# Antibody Fv variants against a periplasmic or secreted lipoprotein

A helical glutamate near the C-terminus of the target, a periplasmic or secreted lipoprotein, sits where the heavy and light chains of the starting antibody Fv meet. All structures here are models, and the effects on binding are computed from them rather than measured.

Target sequence: MTKVPTLPYTKIVRALQRDGWTIVRQTGSHIRLQKHIGTEVLKLIVPAHRPVKRSTLAHILEQARLSPDRFLELL

Starting design: VH: QVQLVQSGSELKKPGASVKVSCKASGYTFTDHKINWVRQAPGQGLEWMGWIHPDLGITTYAQGFTGRFVFSLDTSVSTAYLQISSLKAEDTAVYYCARGRYVRGSGGQYYSVLDVWGQGTTVTVSS VL: DIQMTQSPSTLSASVGDRVTITCRASQSIYEILAWYQQKPGKAPKLLIYKATSLQSGVPSRFSGSGSGTEFTLTISSLQPDDFATYYCQQYDKSPYTFGQGTKLEIK

Modelled complex:
Amino acid sequence: MTKVPTLPYTKIVRALQRDGWTIVRQTGSHIRLQKHIGTEVLKLIVPAHRPVKRSTLAHILEQARLSPDRFLELL
Amino acid sequence: QVQLVQSGSELKKPGASVKVSCKASGYTFTDHKINWVRQAPGQGLEWMGWIHPDLGITTYAQGFTGRFVFSLDTSVSTAYLQISSLKAEDTAVYYCARGRYVRGSGGQYYSVLDVWGQGTTVTVSS
Amino acid sequence: DIQMTQSPSTLSASVGDRVTITCRASQSIYEILAWYQQKPGKAPKLLIYKATSLQSGVPSRFSGSGSGTEFTLTISSLQPDDFATYYCQQYDKSPYTFGQGTKLEIK
């Protein structure tokens, strides 16, 4: 089981962008991202707080359909 | 000019340890992972894993999860490979290589080994 | 793990020849394939990335093609400097496996 670290939201967003996500806006303390997979549009919200807890990051990766191993490669 | 310079060849006995260094220059060390690749005499290339030079996070290929330890010292832009309890089958050339991000056709990024160190020969014999 | 199989294992050719080396992946890796050249006693050198993209400083006689599971490296007119061992590598999915190599020898 690959552990994800506690990270600043900026590193999380950068890794997601390297996975093909785009920032569509930031409203208050949340960053909204989208990713197109064929005709499907996936949506994701990342809290803009430092640091993002490991449990929160794990849920973000699940919603992103992004394995922890792949996420670590993109950091 | 991006460059990786490795430490010199080592002759060791079984059971000893070795630490290979890989000093980077010509780029921002913390922007790119350092990969390690093994090549046994007369054999092909075998990817061992990488270390994230900013975060210190490591990934090891299956056969390298025990006696092999990646580490780094960012103050001198250097990555290290340590092999403990050396065995004869550890005799090989060990390369460090920089991962460069390239954008795939689907918009995702991948890391290709664009610059390699010159290699360090580790010989383990009785 | 994704297995990478190169053919041929050894290739004999003469200066001026056109040669092709093939690499097959056990599952689709899209275009996420690299080619390396290695001379005896030297480190590998990146030639081609993303299957078809020529690395800076590499002579234009080298070219790559393919996607999915089948890939080729072509050298259009062999030079003396090209006699070496060539490796493909997939870097799509960890572990980032290499082919077993193709030794290109002078005939």

Numbering is sequential along each chain. The glutamate, target Glu73, touches heavy-chain Lys33, Trp50 and Tyr101 and light-chain Tyr96. CDR-H2 covers target Leu7, Lys11, Leu72 and the terminal Leu75, while CDR-H3 lies against target Arg18, Asp19 and Arg70. Each variant is made from, and compared with, the best design so far, called the working design.

## 1. Heavy-chain Y109N

Y109N, in CDR-H3, is predicted to be deleterious. The tyrosine rests against target Arg18, and its backbone hydrogen-bonds to target Arg18 and Arg70. Asparagine keeps these contacts and adds a hydrogen bond to the Arg18 backbone, but heavy-chain Ile57 loses touch with target Leu72. The added bond apparently cannot replace a broad ring beside the arginine.

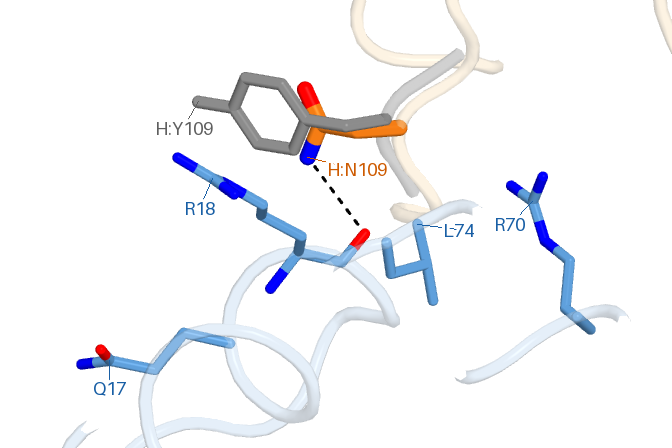
Heavy-chain Y109N with target Gln17, Arg18, Arg70 and Leu74, showing the old side chain in gray, the new one in orange and target residues in blue. Dashes in these pictures mark polar contacts in a single prediction; only those that persist from model to model count as bonds in the text.

## 2. Heavy-chain W50L

W50L, in CDR-H2, comes out behind in the prediction. Tryptophan spans target Leu72 and Glu73, whereas the leucine variant cannot be placed reliably. Leucine is also hydrophobic, but probably too small to cover that surface.

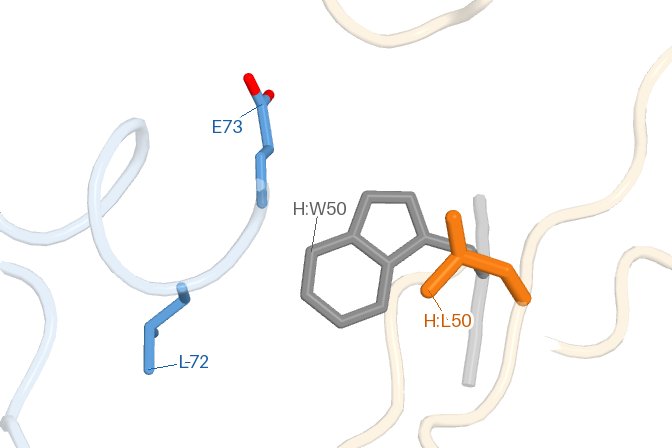
Heavy-chain W50L with target Leu72 and Glu73.

## 3. Heavy-chain K33Y

With K33Y, in CDR-H1, the modelled interface deteriorates sharply. Lysine lies along target Glu73 and hydrogen-bonds to its backbone; with tyrosine, the binding arrangement is uncertain. A flexible, positive side chain plausibly suits the exposed carbonyls at the end of this target helix.

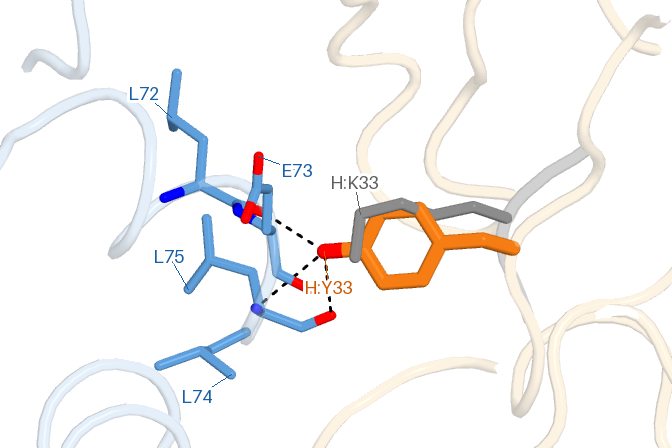
Heavy-chain K33Y with target Leu72, Glu73, Leu74 and Leu75.

## 4. Heavy-chain S105P

S105P, in CDR-H3, is predicted to be beneficial and enters the working design. Neither serine nor proline touches the target consistently, so contacts do not explain the gain. Proline restricts backbone rotation and may help hold this glycine-rich loop in shape.

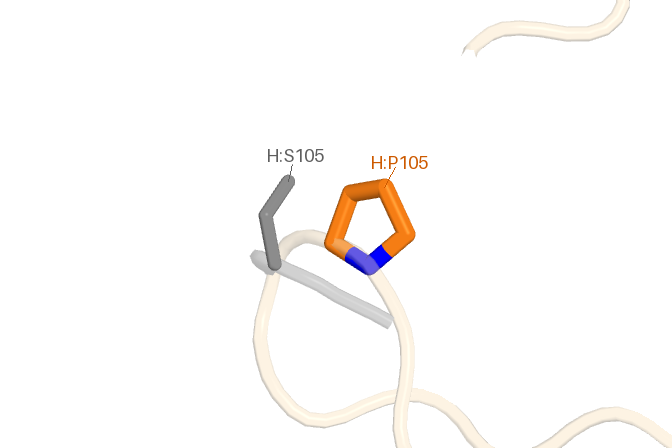
Heavy-chain S105P, with no target residue near enough to be drawn.

## 5. Heavy-chain Y109L

The Y109L variant is a much poorer predicted binder. Tyrosine's contacts with target Arg18 and Arg70 give way to a complex with no dependable pose. Hydrophobicity alone seems insufficient here, perhaps because a branched side chain fits the arginine less well than a flat ring.

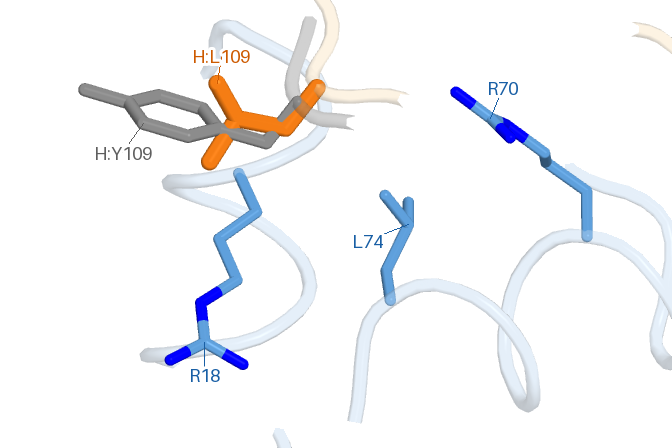
Heavy-chain Y109L with target Arg18, Arg70 and Leu74.

## 6. Heavy-chain L55I

L55I, in CDR-H2, is deleterious in the prediction. Leucine reaches target Leu7, Lys11 and Leu75, while isoleucine misses Leu7. Heavy-chain Lys33 also loses a hydrogen bond that it makes in the working design to the target Leu75 backbone. Branching closer to the backbone probably fits this patch less well.

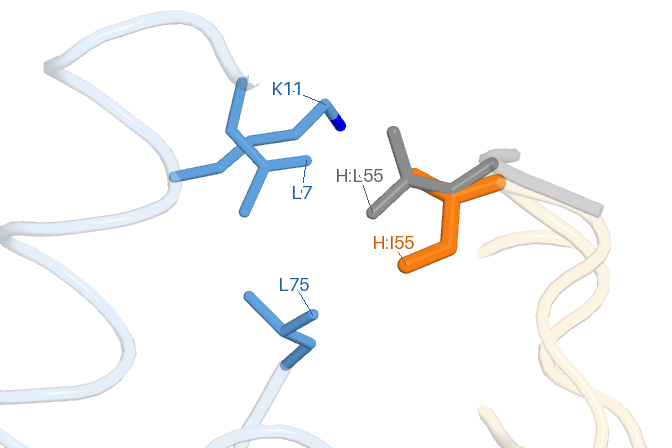
Heavy-chain L55I with target Leu7, Lys11 and Leu75.

## 7. Heavy-chain W50K

The modelled interface deteriorates with W50K. Lysine forms a salt bridge with target Glu73, which also gains a hydrogen bond from light-chain Ser94 and contact with light-chain Tyr96. However, tryptophan's cover of target Leu72 and Glu73 is gone, and heavy-chain Lys33 no longer lies against Glu73. The large ring appears to be worth more than the charge pair.

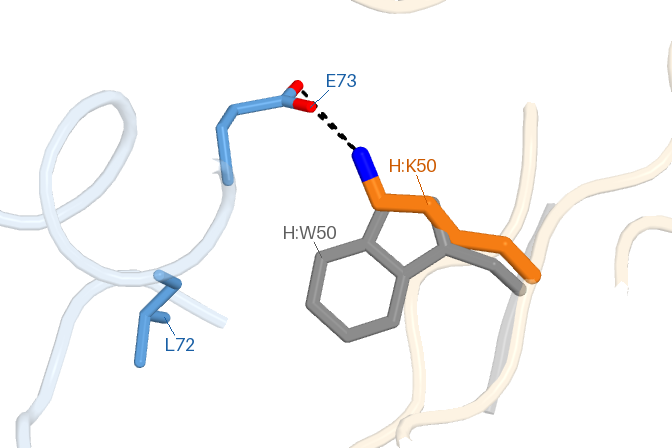
Heavy-chain W50K with target Leu72 and Glu73.

## 8. Heavy-chain Y109P

Y109P comes out far behind in the prediction. The tyrosine backbone bonds to target Arg18 and Arg70, but the proline variant has no well-defined placement. Proline lacks both the aromatic ring and a backbone NH, so it may disrupt that pairing as well as the side-chain contact.

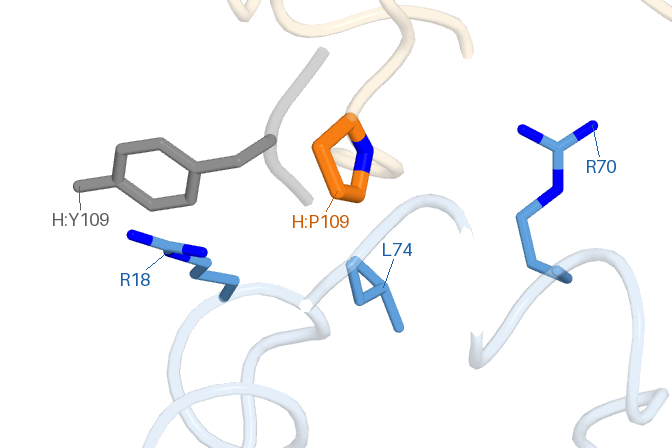
Heavy-chain Y109P with target Arg18, Arg70 and Leu74.

## 9. Heavy-chain Y101Q

Y101Q, in CDR-H3, gives a poorer predicted binder. In the working design, tyrosine nestles against target Arg18 and Leu74 and hydrogen-bonds to Arg18 and the backbone of target Glu73 and Leu75. Glutamine only grazes Arg18, Glu73 and Leu74, suggesting that it cannot fill the space between the target's helices.

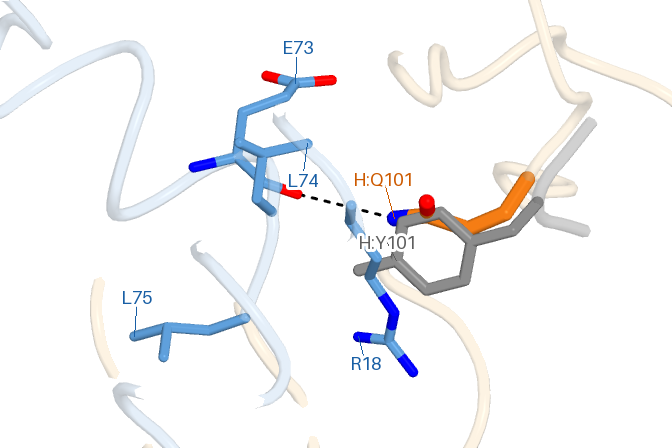
Heavy-chain Y101Q with target Arg18, Glu73, Leu74 and Leu75.

## 10. Heavy-chain H52N

With H52N, in CDR-H2, the modelled interface improves, and the edit is carried forward. Histidine presses against target Leu75 and hydrogen-bonds to its backbone; asparagine keeps only the bond. A smaller donor may fit the target's terminus more easily, although the contacts alone do not account for the gain.

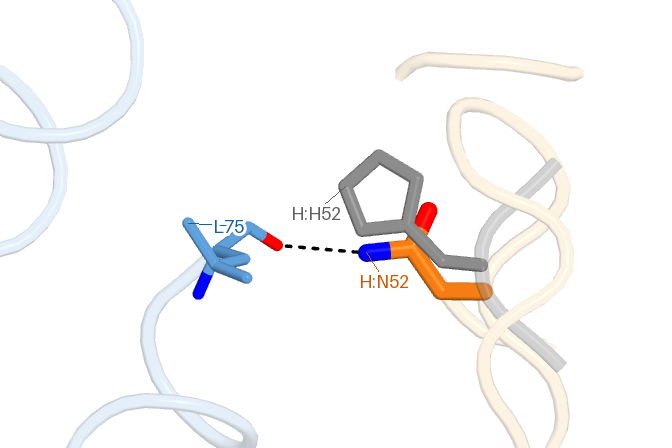
Heavy-chain H52N with target Leu75.

## 11. Heavy-chain Y109G

Y109G is predicted to be deleterious. Glycine preserves the backbone bonds to target Arg18 and Arg70 but has no side chain to lay against Arg18. Heavy-chain Tyr101 also loses its hydrogen bonds to target Arg18, Glu73 and Leu75, so the ring at 109 may help organize neighbouring contacts. The contacts do not explain why glycine is tolerated better than leucine.

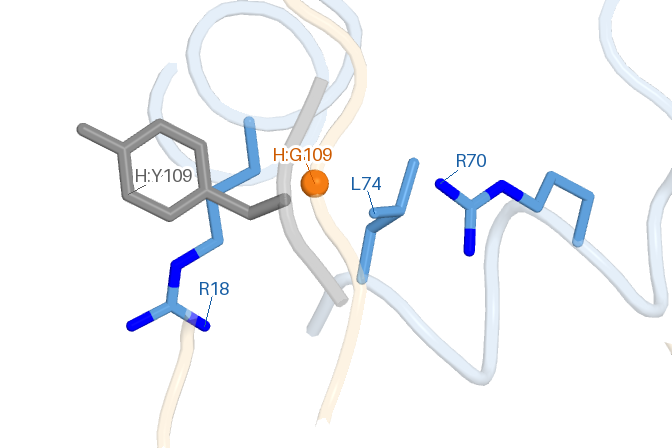
Heavy-chain Y109G with target Arg18, Arg70 and Leu74.

## 12. Light-chain S94I

S94I, in CDR-L3, is predicted to be neutral and is not retained. Serine just brushes target Glu73, whereas isoleucine sits against target Asp69 and Glu73. Hydrophobic bulk probably gains little beside acidic side chains that favor water.

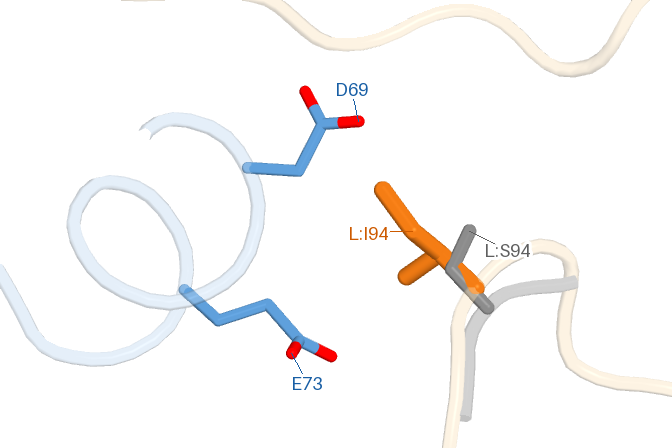
Light-chain S94I with target Asp69 and Glu73.

## 13. Heavy-chain Y109N

Y109N, now alongside heavy-chain Pro105 and Asn52, again comes out behind in the prediction. Asparagine keeps the contacts with target Arg18 and Arg70 and adds its bond to the Arg18 backbone. Nothing is lost elsewhere this time, which points to the missing ring as the likely cost.

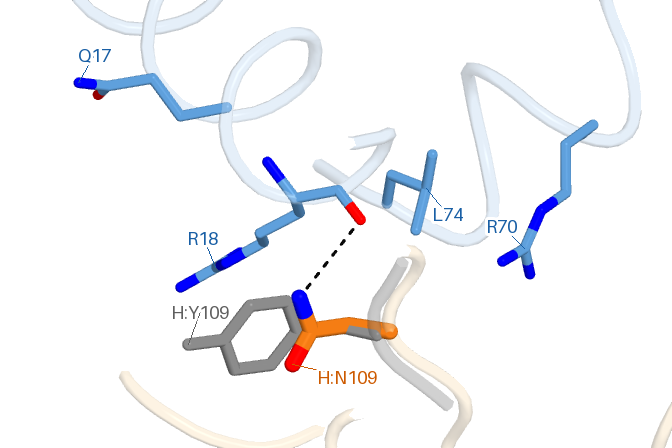
Heavy-chain Y109N with target Gln17, Arg18, Arg70 and Leu74.

## 14. Heavy-chain K33D

K33D is predicted to be strongly deleterious. Lysine donates hydrogen bonds to the backbone of target Glu73 and Leu75, and the aspartate variant yields no trustworthy pose. Aspartate cannot donate these bonds and may be repelled by Glu73. Since uncharged tyrosine also fares badly, losing the lysine is probably costly in itself.

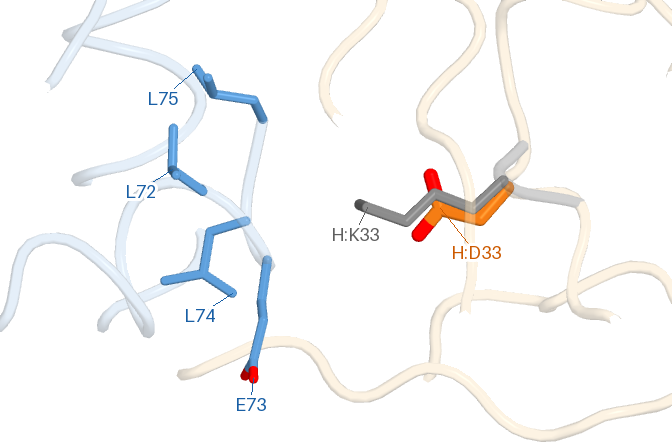
Heavy-chain K33D laid onto the earlier design's pose, with target Leu72, Glu73, Leu74 and Leu75.

## 15. Heavy-chain Y109H

Y109H comes out about level in the prediction, and tyrosine stays. Histidine retains the contacts with target Arg18 and Arg70 and adds a bond to the Arg18 backbone. Heavy-chain Gln108 gains hydrogen bonds to target Asp19 and Arg70, while heavy-chain Tyr101 loses its bond to Arg18. Asparagine adds the same backbone bond yet falls behind, so histidine's aromatic ring is the likelier reason it holds level.

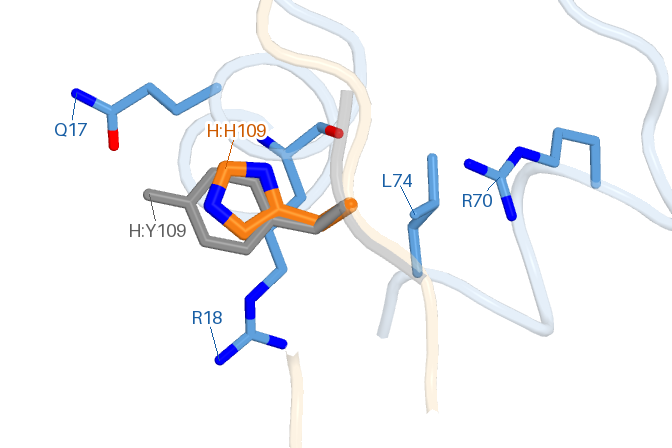
Heavy-chain Y109H with target Gln17, Arg18, Arg70 and Leu74.

## 16. Heavy-chain Y101F

The Y101F variant is a better predicted binder and becomes the working design. Removing the hydroxyl gives up hydrogen bonds to target Arg18 and the backbone of target Glu73 and Leu75, while the ring settles against Arg18 and target Leu74. Those bonds may not have repaid the cost of taking the hydroxyl out of water.

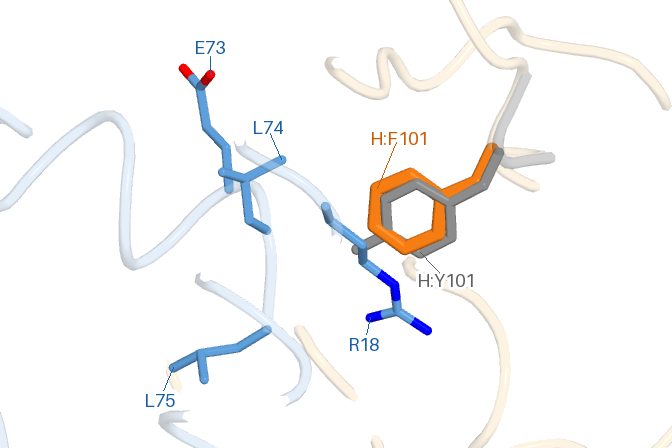
Heavy-chain Y101F with target Arg18, Glu73, Leu74 and Leu75.

## 17. Heavy-chain Q108S

Q108S, in CDR-H3, leaves the modelled interface about as good as before and is not adopted. Like glutamine, serine touches target Asp19, and it adds hydrogen bonds to Asp19, target Arg70 and the target Arg18 backbone. These may simply replace bonds to water.

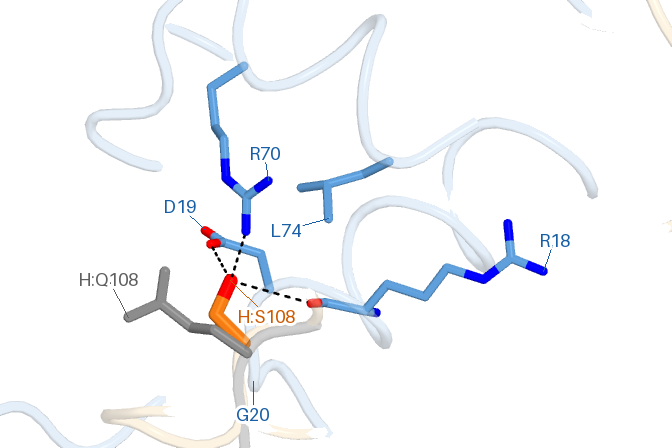
Heavy-chain Q108S with target Arg18, Asp19, Gly20, Arg70 and Leu74.

## 18. Heavy-chain F101D

With F101D, the modelled interface deteriorates. Aspartate trades the ring's contact with target Arg18 and Leu74 for a salt bridge to Arg18. Heavy-chain Lys33 ends up near the like-charged Arg18, and heavy-chain Leu55 loses target Leu7 and Lys11. As with glutamine, a polar group seems a poor substitute for the ring.

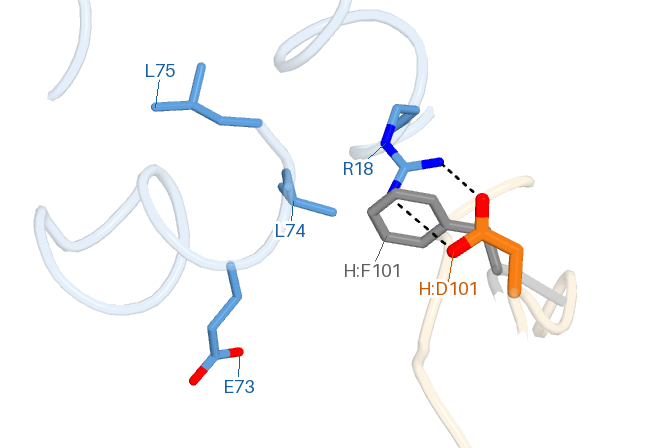
Heavy-chain F101D with target Arg18, Glu73, Leu74 and Leu75.

## Final design

The best design carries heavy-chain H52N, Y101F and S105P. It is a far better predicted binder than the start, and its interface is modelled with confidence.

Final sequence: VH: QVQLVQSGSELKKPGASVKVSCKASGYTFTDHKINWVRQAPGQGLEWMGWINPDLGITTYAQGFTGRFVFSLDTSVSTAYLQISSLKAEDTAVYYCARGRFVRGPGGQYYSVLDVWGQGTTVTVSS VL: DIQMTQSPSTLSASVGDRVTITCRASQSIYEILAWYQQKPGKAPKLLIYKATSLQSGVPSRFSGSGSGTEFTLTISSLQPDDFATYYCQQYDKSPYTFGQGTKLEIK

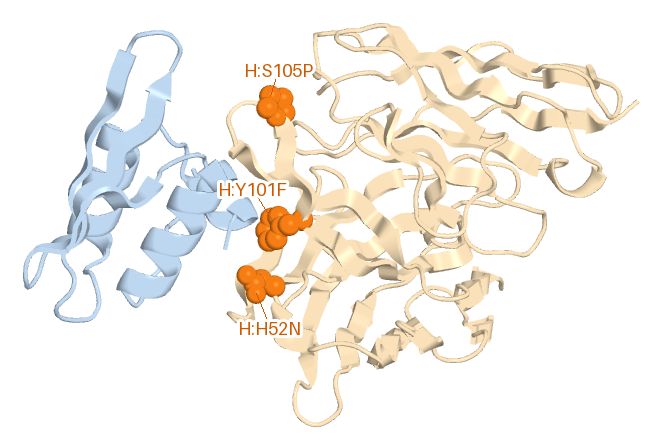
The final complex, with the target in pale blue, the binder in pale orange and side chains that differ from the start as orange spheres.

## What the predictions favor

Around the target's C-terminus, the predictions favor heavy-chain Lys33 and Asn52 as hydrogen-bond donors to the backbone, Trp50 across target Leu72 and Glu73, and Leu55 reaching target Leu7, Lys11 and Leu75. Beside target Arg18 they favor aromatic rings: phenylalanine at heavy-chain 101, and tyrosine or histidine at heavy-chain 109, whose backbone bonds to target Arg18 and Arg70. Proline is favored at heavy-chain 105, away from the target.

Heavy-chain Asp54 pairs with target Lys11, heavy-chain Ile57 and Tyr110 meet target Leu72 and Arg70 respectively, and light-chain Tyr96 bonds to target Glu73, but these positions are untested. Heavy-chain 108 and light-chain 94 accept the substitutions tried without predicted gain.

The predictions argue most strongly against replacing heavy-chain Lys33 or putting leucine or proline at heavy-chain 109. They also disfavor isoleucine at heavy-chain 55 and giving up an aromatic ring for a salt bridge or an extra hydrogen bond.